Biochemist: A loop proline stands out at this site, alongside an arginine-rich helix. The target is the plasmid maintenance system killer from Hyphomicrobiales, and the binder is a 72-residue minibinder.

Target: MIKTFKHQGLYELFYEGATAKIDKKMHARIIVRLDRLEQVASISELNLPGYDFHSLKGFKPTRYTIHVNGPWCITFEIEDGDVYNVDFEQYH

Starting binder: MTEEEKRLERYGLYFADFFELTLEELEAEKGGPTLKEFEEYFLKQIKKHMPKDSEEYKFFKKRLKEVMKELQ

Co-folded model of the target and the binder:
């Protein structure tokens, strides 16, 4: 289950289905990806085409990333099947 | 809605996302696949990324067959 968000726009999309803080073109992809994070039992389930799922170097606890669109990614931490500190970041 | 009905609706959303991402990948590599090429690649991708005994795999395989018939 998703327990915490760092990004208010992701929080709004997850609980309200809309936000003004993120380009509307990305909303559908973000909603599906947040739903997958909510449903995840094992991180291997995120290893999907176009997700580019992997860990980010230099973080304790380990942070993971999944791709959304262009430079935009959803990042998060997982502990005991729960998802924490969900954020929306650019990687260039 | 029942939990089963919620799960099936969720699989429908997952299928649409997977379908879109698979099509984008093939178009980037190949520049516009035929329906047959897309179907073969999609089946390859679900076999690679999902356990064959999973409910999601079974749903995707069945749904793909339905969509391909509608598109031909």
């Amino acid at each position: 289950m998703i327990k915490t968000f760092k990004h208010q726009g992701l929080y709004e999309l997850f609980y309200e289905g809309a936000t003004a803080k993120i380009d509307k073109k990305m909303h559908a992809r973000i909603i599906v990806r947040l739903d997958r994070l909510e449903q995840v039992a094992s991180i291997s389930e995120l290893n999907l085409p176009g997700y580019d799922f992997h860990s980010l170097k230099g973080f304790k606890p380990t942070r993971y990333t999944i791709h959304v669109n262009g430079p935009w990614c959803i990042t998060f931490e997982i502990e005991d099947g729960d998802v924490y500190n969900v954020d929306f970041e650019q990687y260039h | 809605m029942t939990e089963e009905e919620k799960r099936l609706e969720r699989y429908g959303l997952y299928f649409a996302d997977f379908f879109e991402l698979t099509l984008e990948e093939l178009e980037a590599e190949k520049g516009g696949p035929t329906l047959k090429e897309f179907e073969e690649y999609f089946l390859k991708q679900i076999k690679k990324h999902m356990p064959k005994d999973s409910e999601e795999y079974k749903f995707f395989k069945k749904r793909l067959k339905e969509v391909m018939k509608e598109l031909q």

Structural biologist: That is target Pro49, which meets binder Phe18. The binder's first helix supplies most contacts, including salt bridges to target Arg29, Arg33 and Asp35. All structures and binding outcomes here are computed, not measured.

Biochemist: Does mutating binder Arg10 to Gln, Glu20 to Lys and Gln45 to Glu give the target a stronger partner?

Structural biologist: No, a far weaker one is predicted, with no reliable placement. Arg10 paired with target Asp35, and Glu20 with target Arg29, which lysine might repel. The three effects can't be separated.

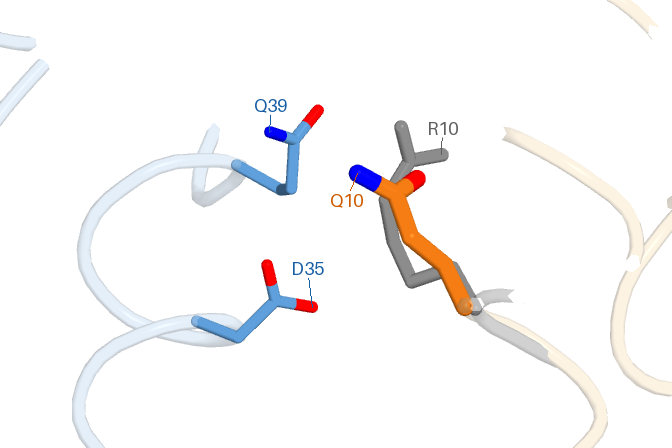
Arg10 to Gln near target Asp35 and Gln39, with the old side chain gray, the new orange and target residues blue. Each close-up shows one of several predicted models, with close polar atoms joined by dashes; a bond that most other predictions lack is treated as absent in the text.

Biochemist: What's the effect of Glu56 to Asn?

Structural biologist: Negative, as modelled. Glu56, in the third helix, forms a salt bridge with target Arg36. The shorter, neutral asparagine holds no lasting contact.

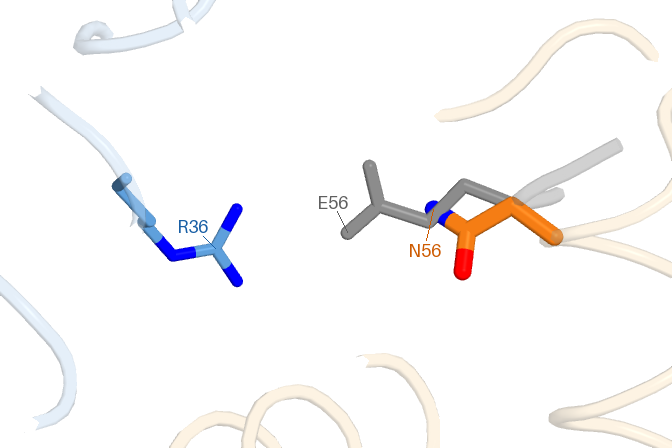
Glu56 to Asn near target Arg36.

Biochemist: How do Arg10 to Met, Tyr14 to His and Phe18 to Gly affect recognition?

Structural biologist: Predicted recognition suffers badly, and the docking becomes uncertain. Tyr14 lay against target Val32, Asp35 and Arg36, and Phe18 against the proline. Losing aromatic surface along with Arg10's charge is a likely cause.

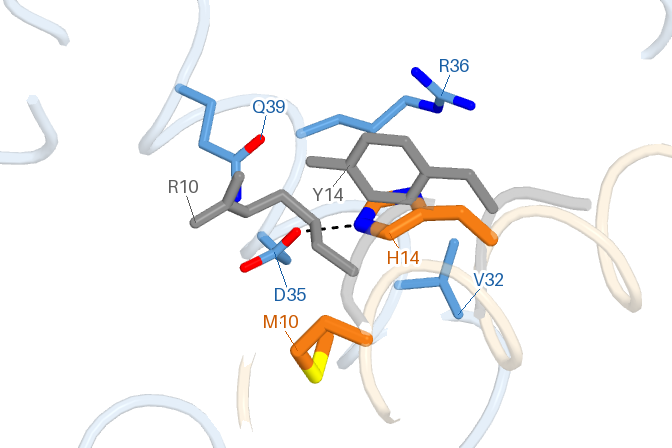
Tyr14 to His and Arg10 to Met near target Val32, Asp35, Arg36 and Gln39.

Biochemist: Tell me plainly, do Glu20 to Leu, Leu21 to Ile and Glu56 to Asp help or harm?

Structural biologist: They harm predicted binding greatly, leaving no trustworthy pose. Leu20 cannot form the salt bridge to target Arg29, Asp56 may fall short of target Arg36, and Ile21 reshapes a side chain that met target Tyr51.

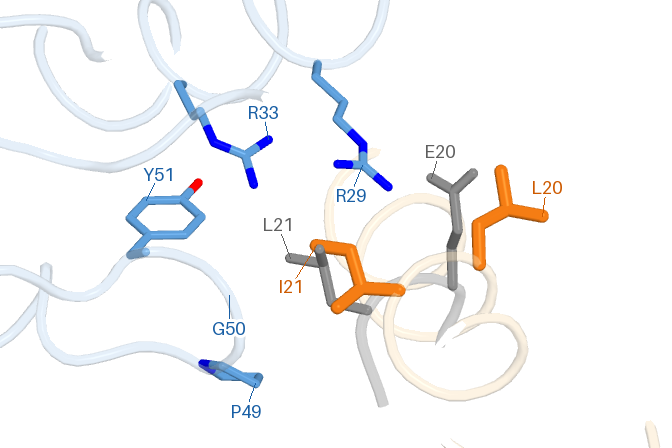
Leu21 to Ile and Glu20 to Leu near target Arg29, Arg33 and Tyr51.

Biochemist: Do Leu13 to Phe, Asp17 to Tyr and His49 to Tyr undermine what the parent does well?

Structural biologist: Yes, severely, and the model finds no convincing fit. Asp17 paired with target Arg33 and hydrogen-bonded to target Tyr51, a role a bulky neutral ring probably can't fill. The other substitutions may contribute.

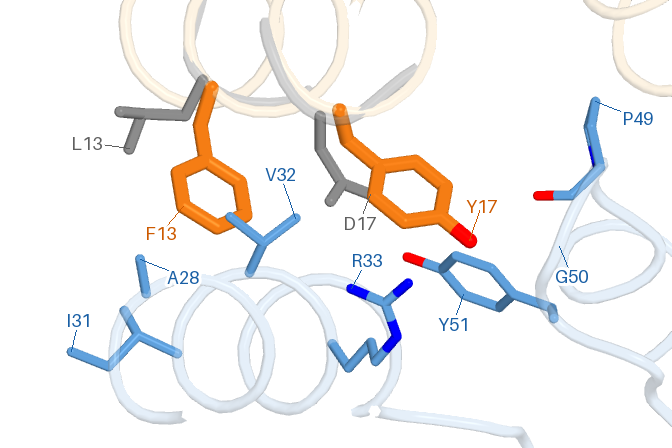
Asp17 to Tyr and Leu13 to Phe, overlaid on the parent's pose, near target Val32, Arg33 and Tyr51.

Biochemist: Do Phe18 to Trp, Glu25 to Gly and Glu56 to Asp make a stronger partner?

Structural biologist: No, a much weaker one is expected, with its position unresolved. Tryptophan might crowd target Pro49, glycine might loosen the first helix, and the acid facing target Arg36 is again shortened.

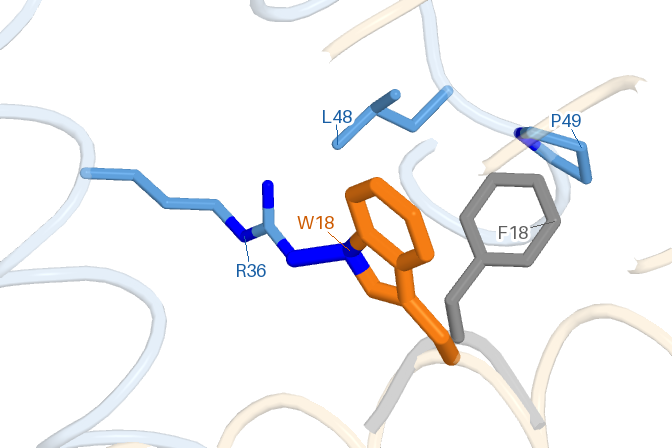
Phe18 to Trp near target Arg36, Leu48 and Pro49.

Biochemist: Briefly, what's the effect of Tyr14 to Trp, Leu21 to Ile and His49 to Ile?

Structural biologist: Negative, by prediction. All three original residues touched the target, with His49 hydrogen-bonding to the backbone of target Asn47. Isoleucine's side chain can't do that, but without a dependable pose the cause stays open.

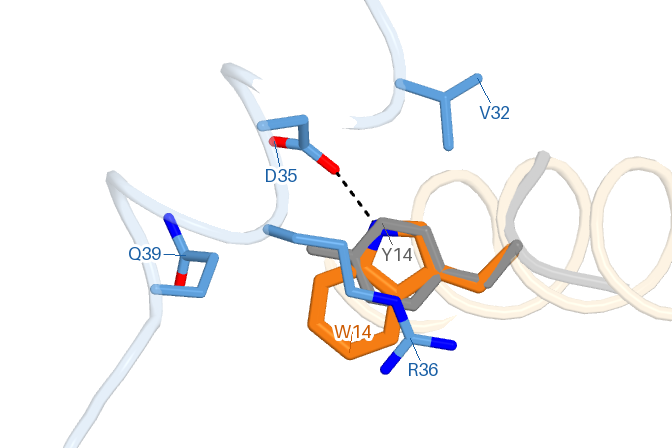
Tyr14 to Trp near target Val32, Asp35, Arg36 and Gln39.

Biochemist: What does Glu56 to Val do to recognition?

Structural biologist: It suffers greatly in the model, which no longer places the binder confidently. Together with the asparagine variant, this suggests that the charge pairing with target Arg36 matters.

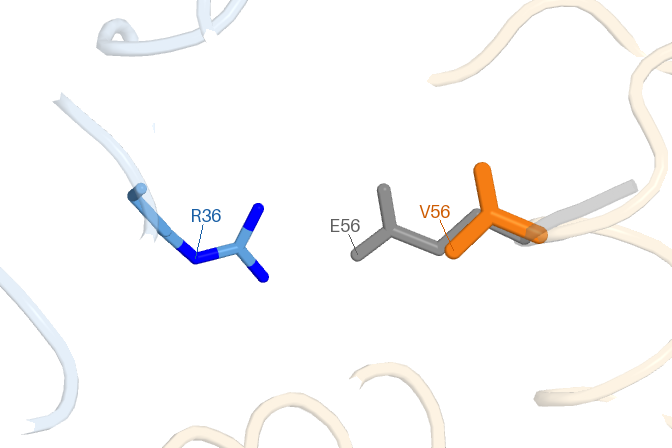
Glu56 to Val, overlaid on the parent's pose, near target Arg36.

Biochemist: Do Tyr14 to Phe, Leu21 to Gly and Pro51 to Leu help or harm?

Structural biologist: They help predicted binding, and this variant becomes the parent. Phe14 gives up the hydrogen bond to target Asp35 but keeps the ring's packing. Gly21 loses leucine's contact with target Tyr51, while Glu25 now settles against target Pro49. Position 51, in a binder loop, makes no steady contact either way. Less bulk at 21 may let the target loop nestle closer, though no mutation is isolated.

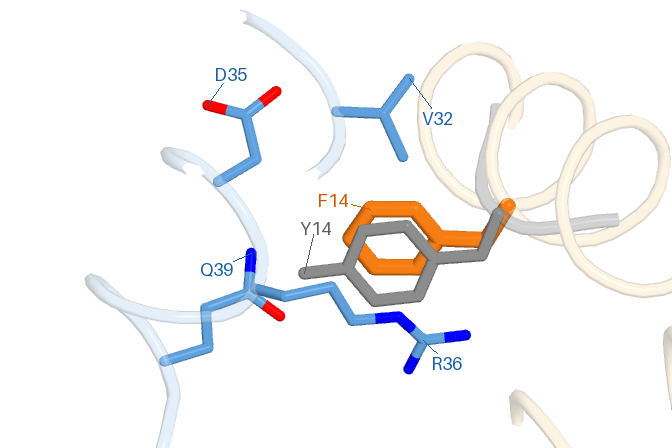
Tyr14 to Phe near target Val32, Asp35, Arg36 and Gln39.

Biochemist: Do Thr22 to Ser, His49 to Ala and Phe60 to Lys undermine this parent?

Structural biologist: Yes, predicted binding falls sharply, with no clear pose. His49 rested on target Leu48, while Thr22 and Phe60 only grazed the target. Lys60 might repel target Arg36 or disturb the binder's fold.

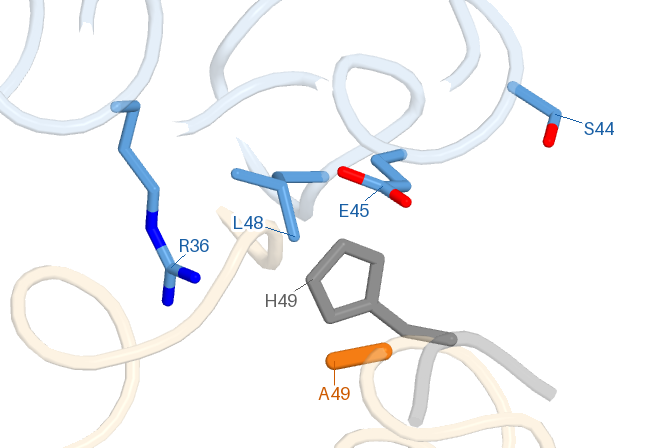
His49 to Ala, overlaid on the parent's pose, near target Ser44, Glu45 and Leu48.

Biochemist: Would Phe14 to Lys, Thr22 to Tyr and Glu25 to Trp give a stronger partner?

Structural biologist: No, a far weaker one in the prediction, and its placement is unreliable. Lysine puts positive charge where a ring covered target Val32 and Arg36, probably a poor match. Tryptophan may also disrupt Glu25's hydrogen bond to the backbone of target Gly50.

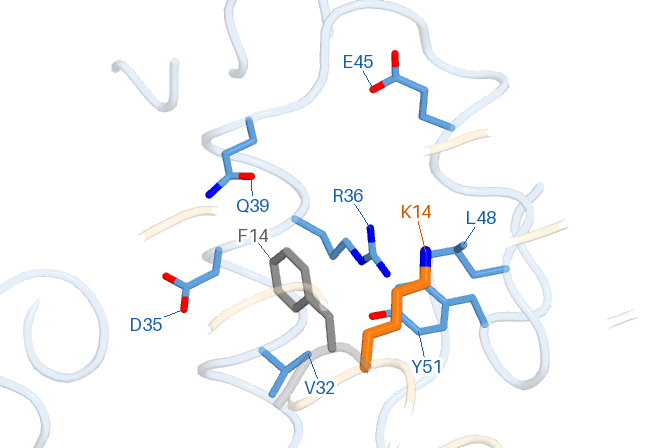
Phe14 to Lys, overlaid on the parent's pose, near target Val32, Asp35 and Arg36.

Biochemist: What about His49 to Ala alone?

Structural biologist: Positive, as computed, so it is carried forward. Alanine only brushes target Leu48, where histidine packed, but Gln45 in the second helix gains contact with target Pro49. A small loop residue may let its neighbours seat better. The earlier loss involving this mutation therefore seems to depend on Ser22, Lys60 or both.

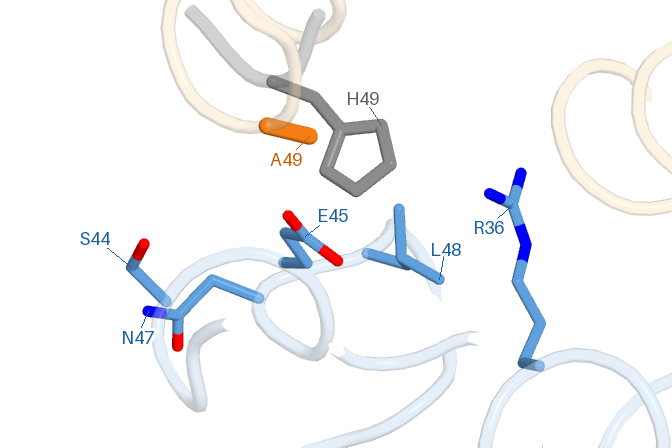
His49 to Ala near target Glu45, Asn47 and Leu48.

Biochemist: How does recognition respond to Gly12 to Ala, Gly32 to Lys and Met50 to Glu?

Structural biologist: It looks essentially the same in the model, so the parent stays. None of these positions holds the target before or after. Binder Lys52 gains a salt bridge to target Glu45, and Phe14 trades target Asp35 for target Leu48, without evident benefit.

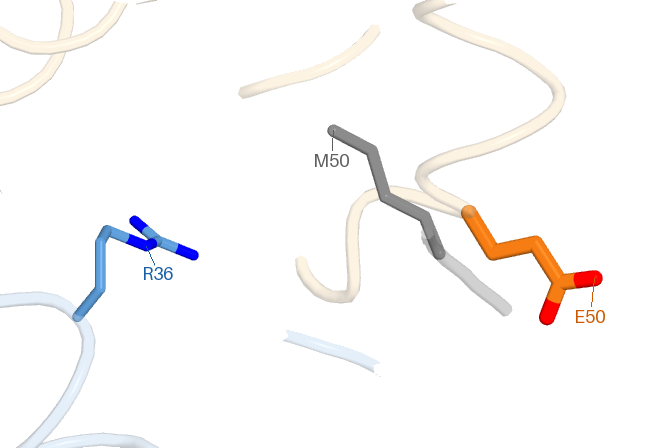
Met50 to Glu, shown with target Arg36.

Biochemist: Plainly, does Ala49 to Val help or harm?

Structural biologist: It harms predicted binding. Valine restores packing against target Leu48, and Arg10 pairs with target Asp35, but Gln45 leaves target Pro49. As with histidine, extra bulk here seems to cost more than its contacts return.

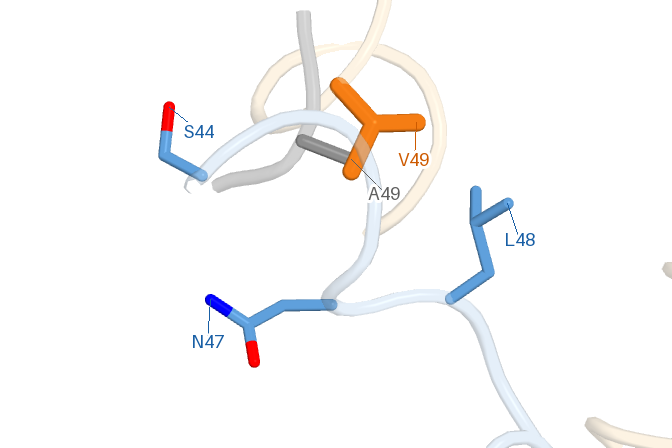
Ala49 to Val near target Ser44, Asn47 and Leu48.

Biochemist: Do Phe18 to Leu, Gln45 to Asn and Glu56 to Leu undermine the parent?

Structural biologist: Yes, heavily, by prediction. Leu18 and Asn45 still reach target Pro49, but position 18 loses target Leu48, and the bridge to target Arg36 disappears. So does Asp17's hydrogen bond to target Tyr51. The single mutations at 56 make that bridge a likely contributor.

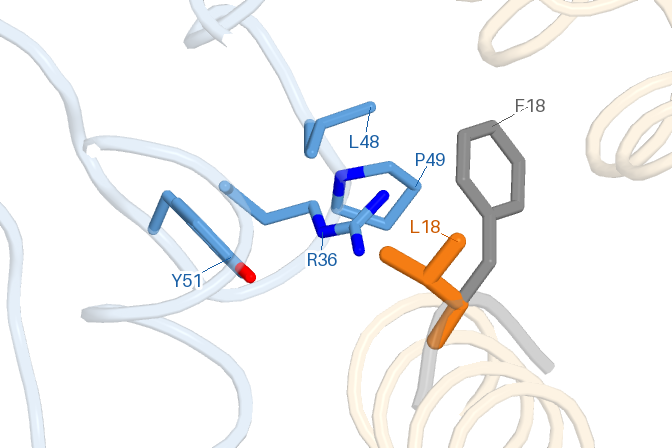
Phe18 to Leu near target Leu48, Pro49 and Tyr51.

Biochemist: Do Met50 to Glu, Lys52 to Pro and Tyr57 to Arg yield a stronger partner?

Structural biologist: Yes, a stronger one is predicted, and it becomes the parent. None of the old residues held the target. Glu50 now packs against target Ser44 and hydrogen-bonds to it, Pro52 skims target Arg36 and Glu45, and Arg57 makes no stable contact. Glu50 found no partner in its earlier variant, so proline may shape the loop to present it, though that is only inference.

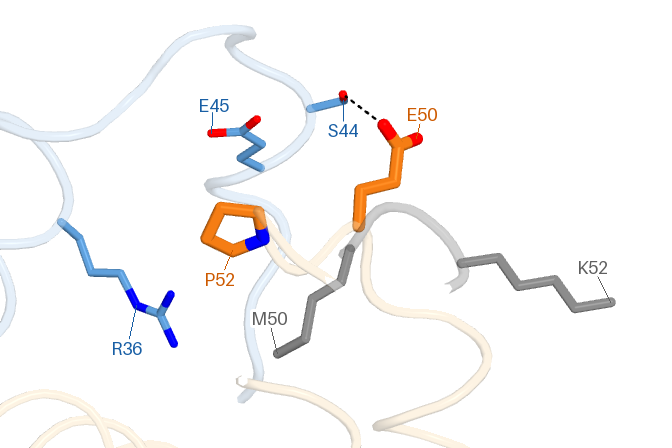
Met50 to Glu and Lys52 to Pro near target Arg36, Ser44 and Glu45.

Biochemist: What's the effect of binder Ala28 to Lys?

Structural biologist: Neutral, as modelled, so alanine stays. Neither side chain engages the target from this first-helix position. Elsewhere, Pro52 gains packing while Gln45 and Glu50 lose some.

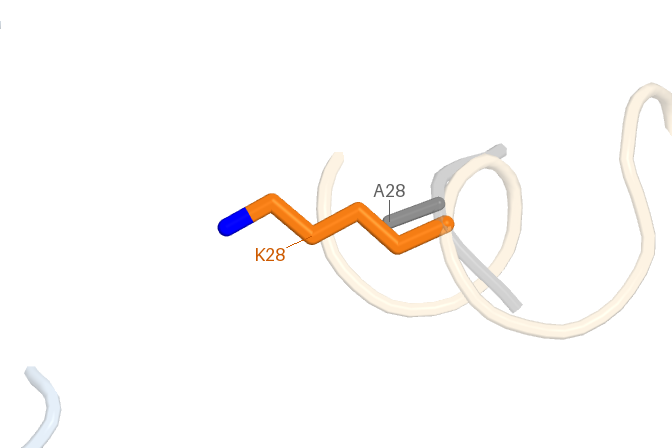
Binder Ala28 to Lys, with no target residue close enough to draw.

Biochemist: Which design comes out best overall?

Structural biologist: The one carrying Tyr14 to Phe, Leu21 to Gly, His49 to Ala, Met50 to Glu, Pro51 to Leu, Lys52 to Pro and Tyr57 to Arg. It is predicted to bind far better than the start, with a confidently modelled interface.

Its sequence: MTEEEKRLERYGLFFADFFEGTLEELEAEKGGPTLKEFEEYFLKQIKKAELPDSEERKFFKKRLKEVMKELQ

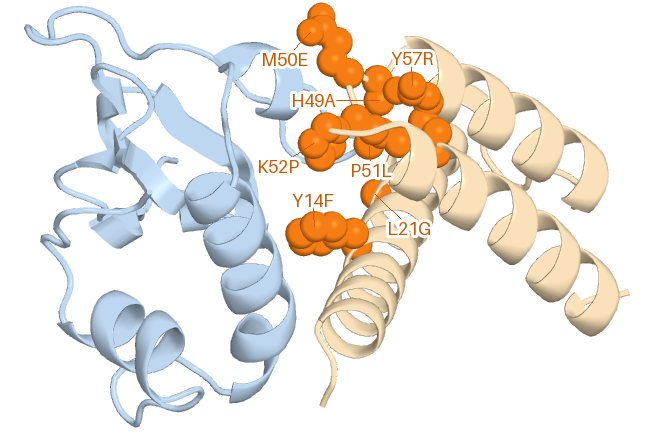
The final complex, with the target pale blue, the binder pale orange and side chains that differ from the start as orange spheres.

Biochemist: So what does this target want from a binder?

Structural biologist: The predictions favor acids facing its arginines: Glu20 and Glu24 for target Arg29, Asp17 for target Arg33, and Glu56 for target Arg36. Only the last is supported by single mutations. They also favor phenylalanine at 14, against the target helix around Val32, and at 18, against target Leu48 and Pro49. Binder Glu25 and Gln45 add packing around that proline. The best design keeps positions 21 and 49 small and offers Glu50 to target Ser44.

They argue against removing the acid at 56 or enlarging Ala49. Less certainly, since these came in combinations, they disfavor lysine beside the target's arginines, replacing the acids at 17 and 20, and substantially resizing the rings at 14 and 18.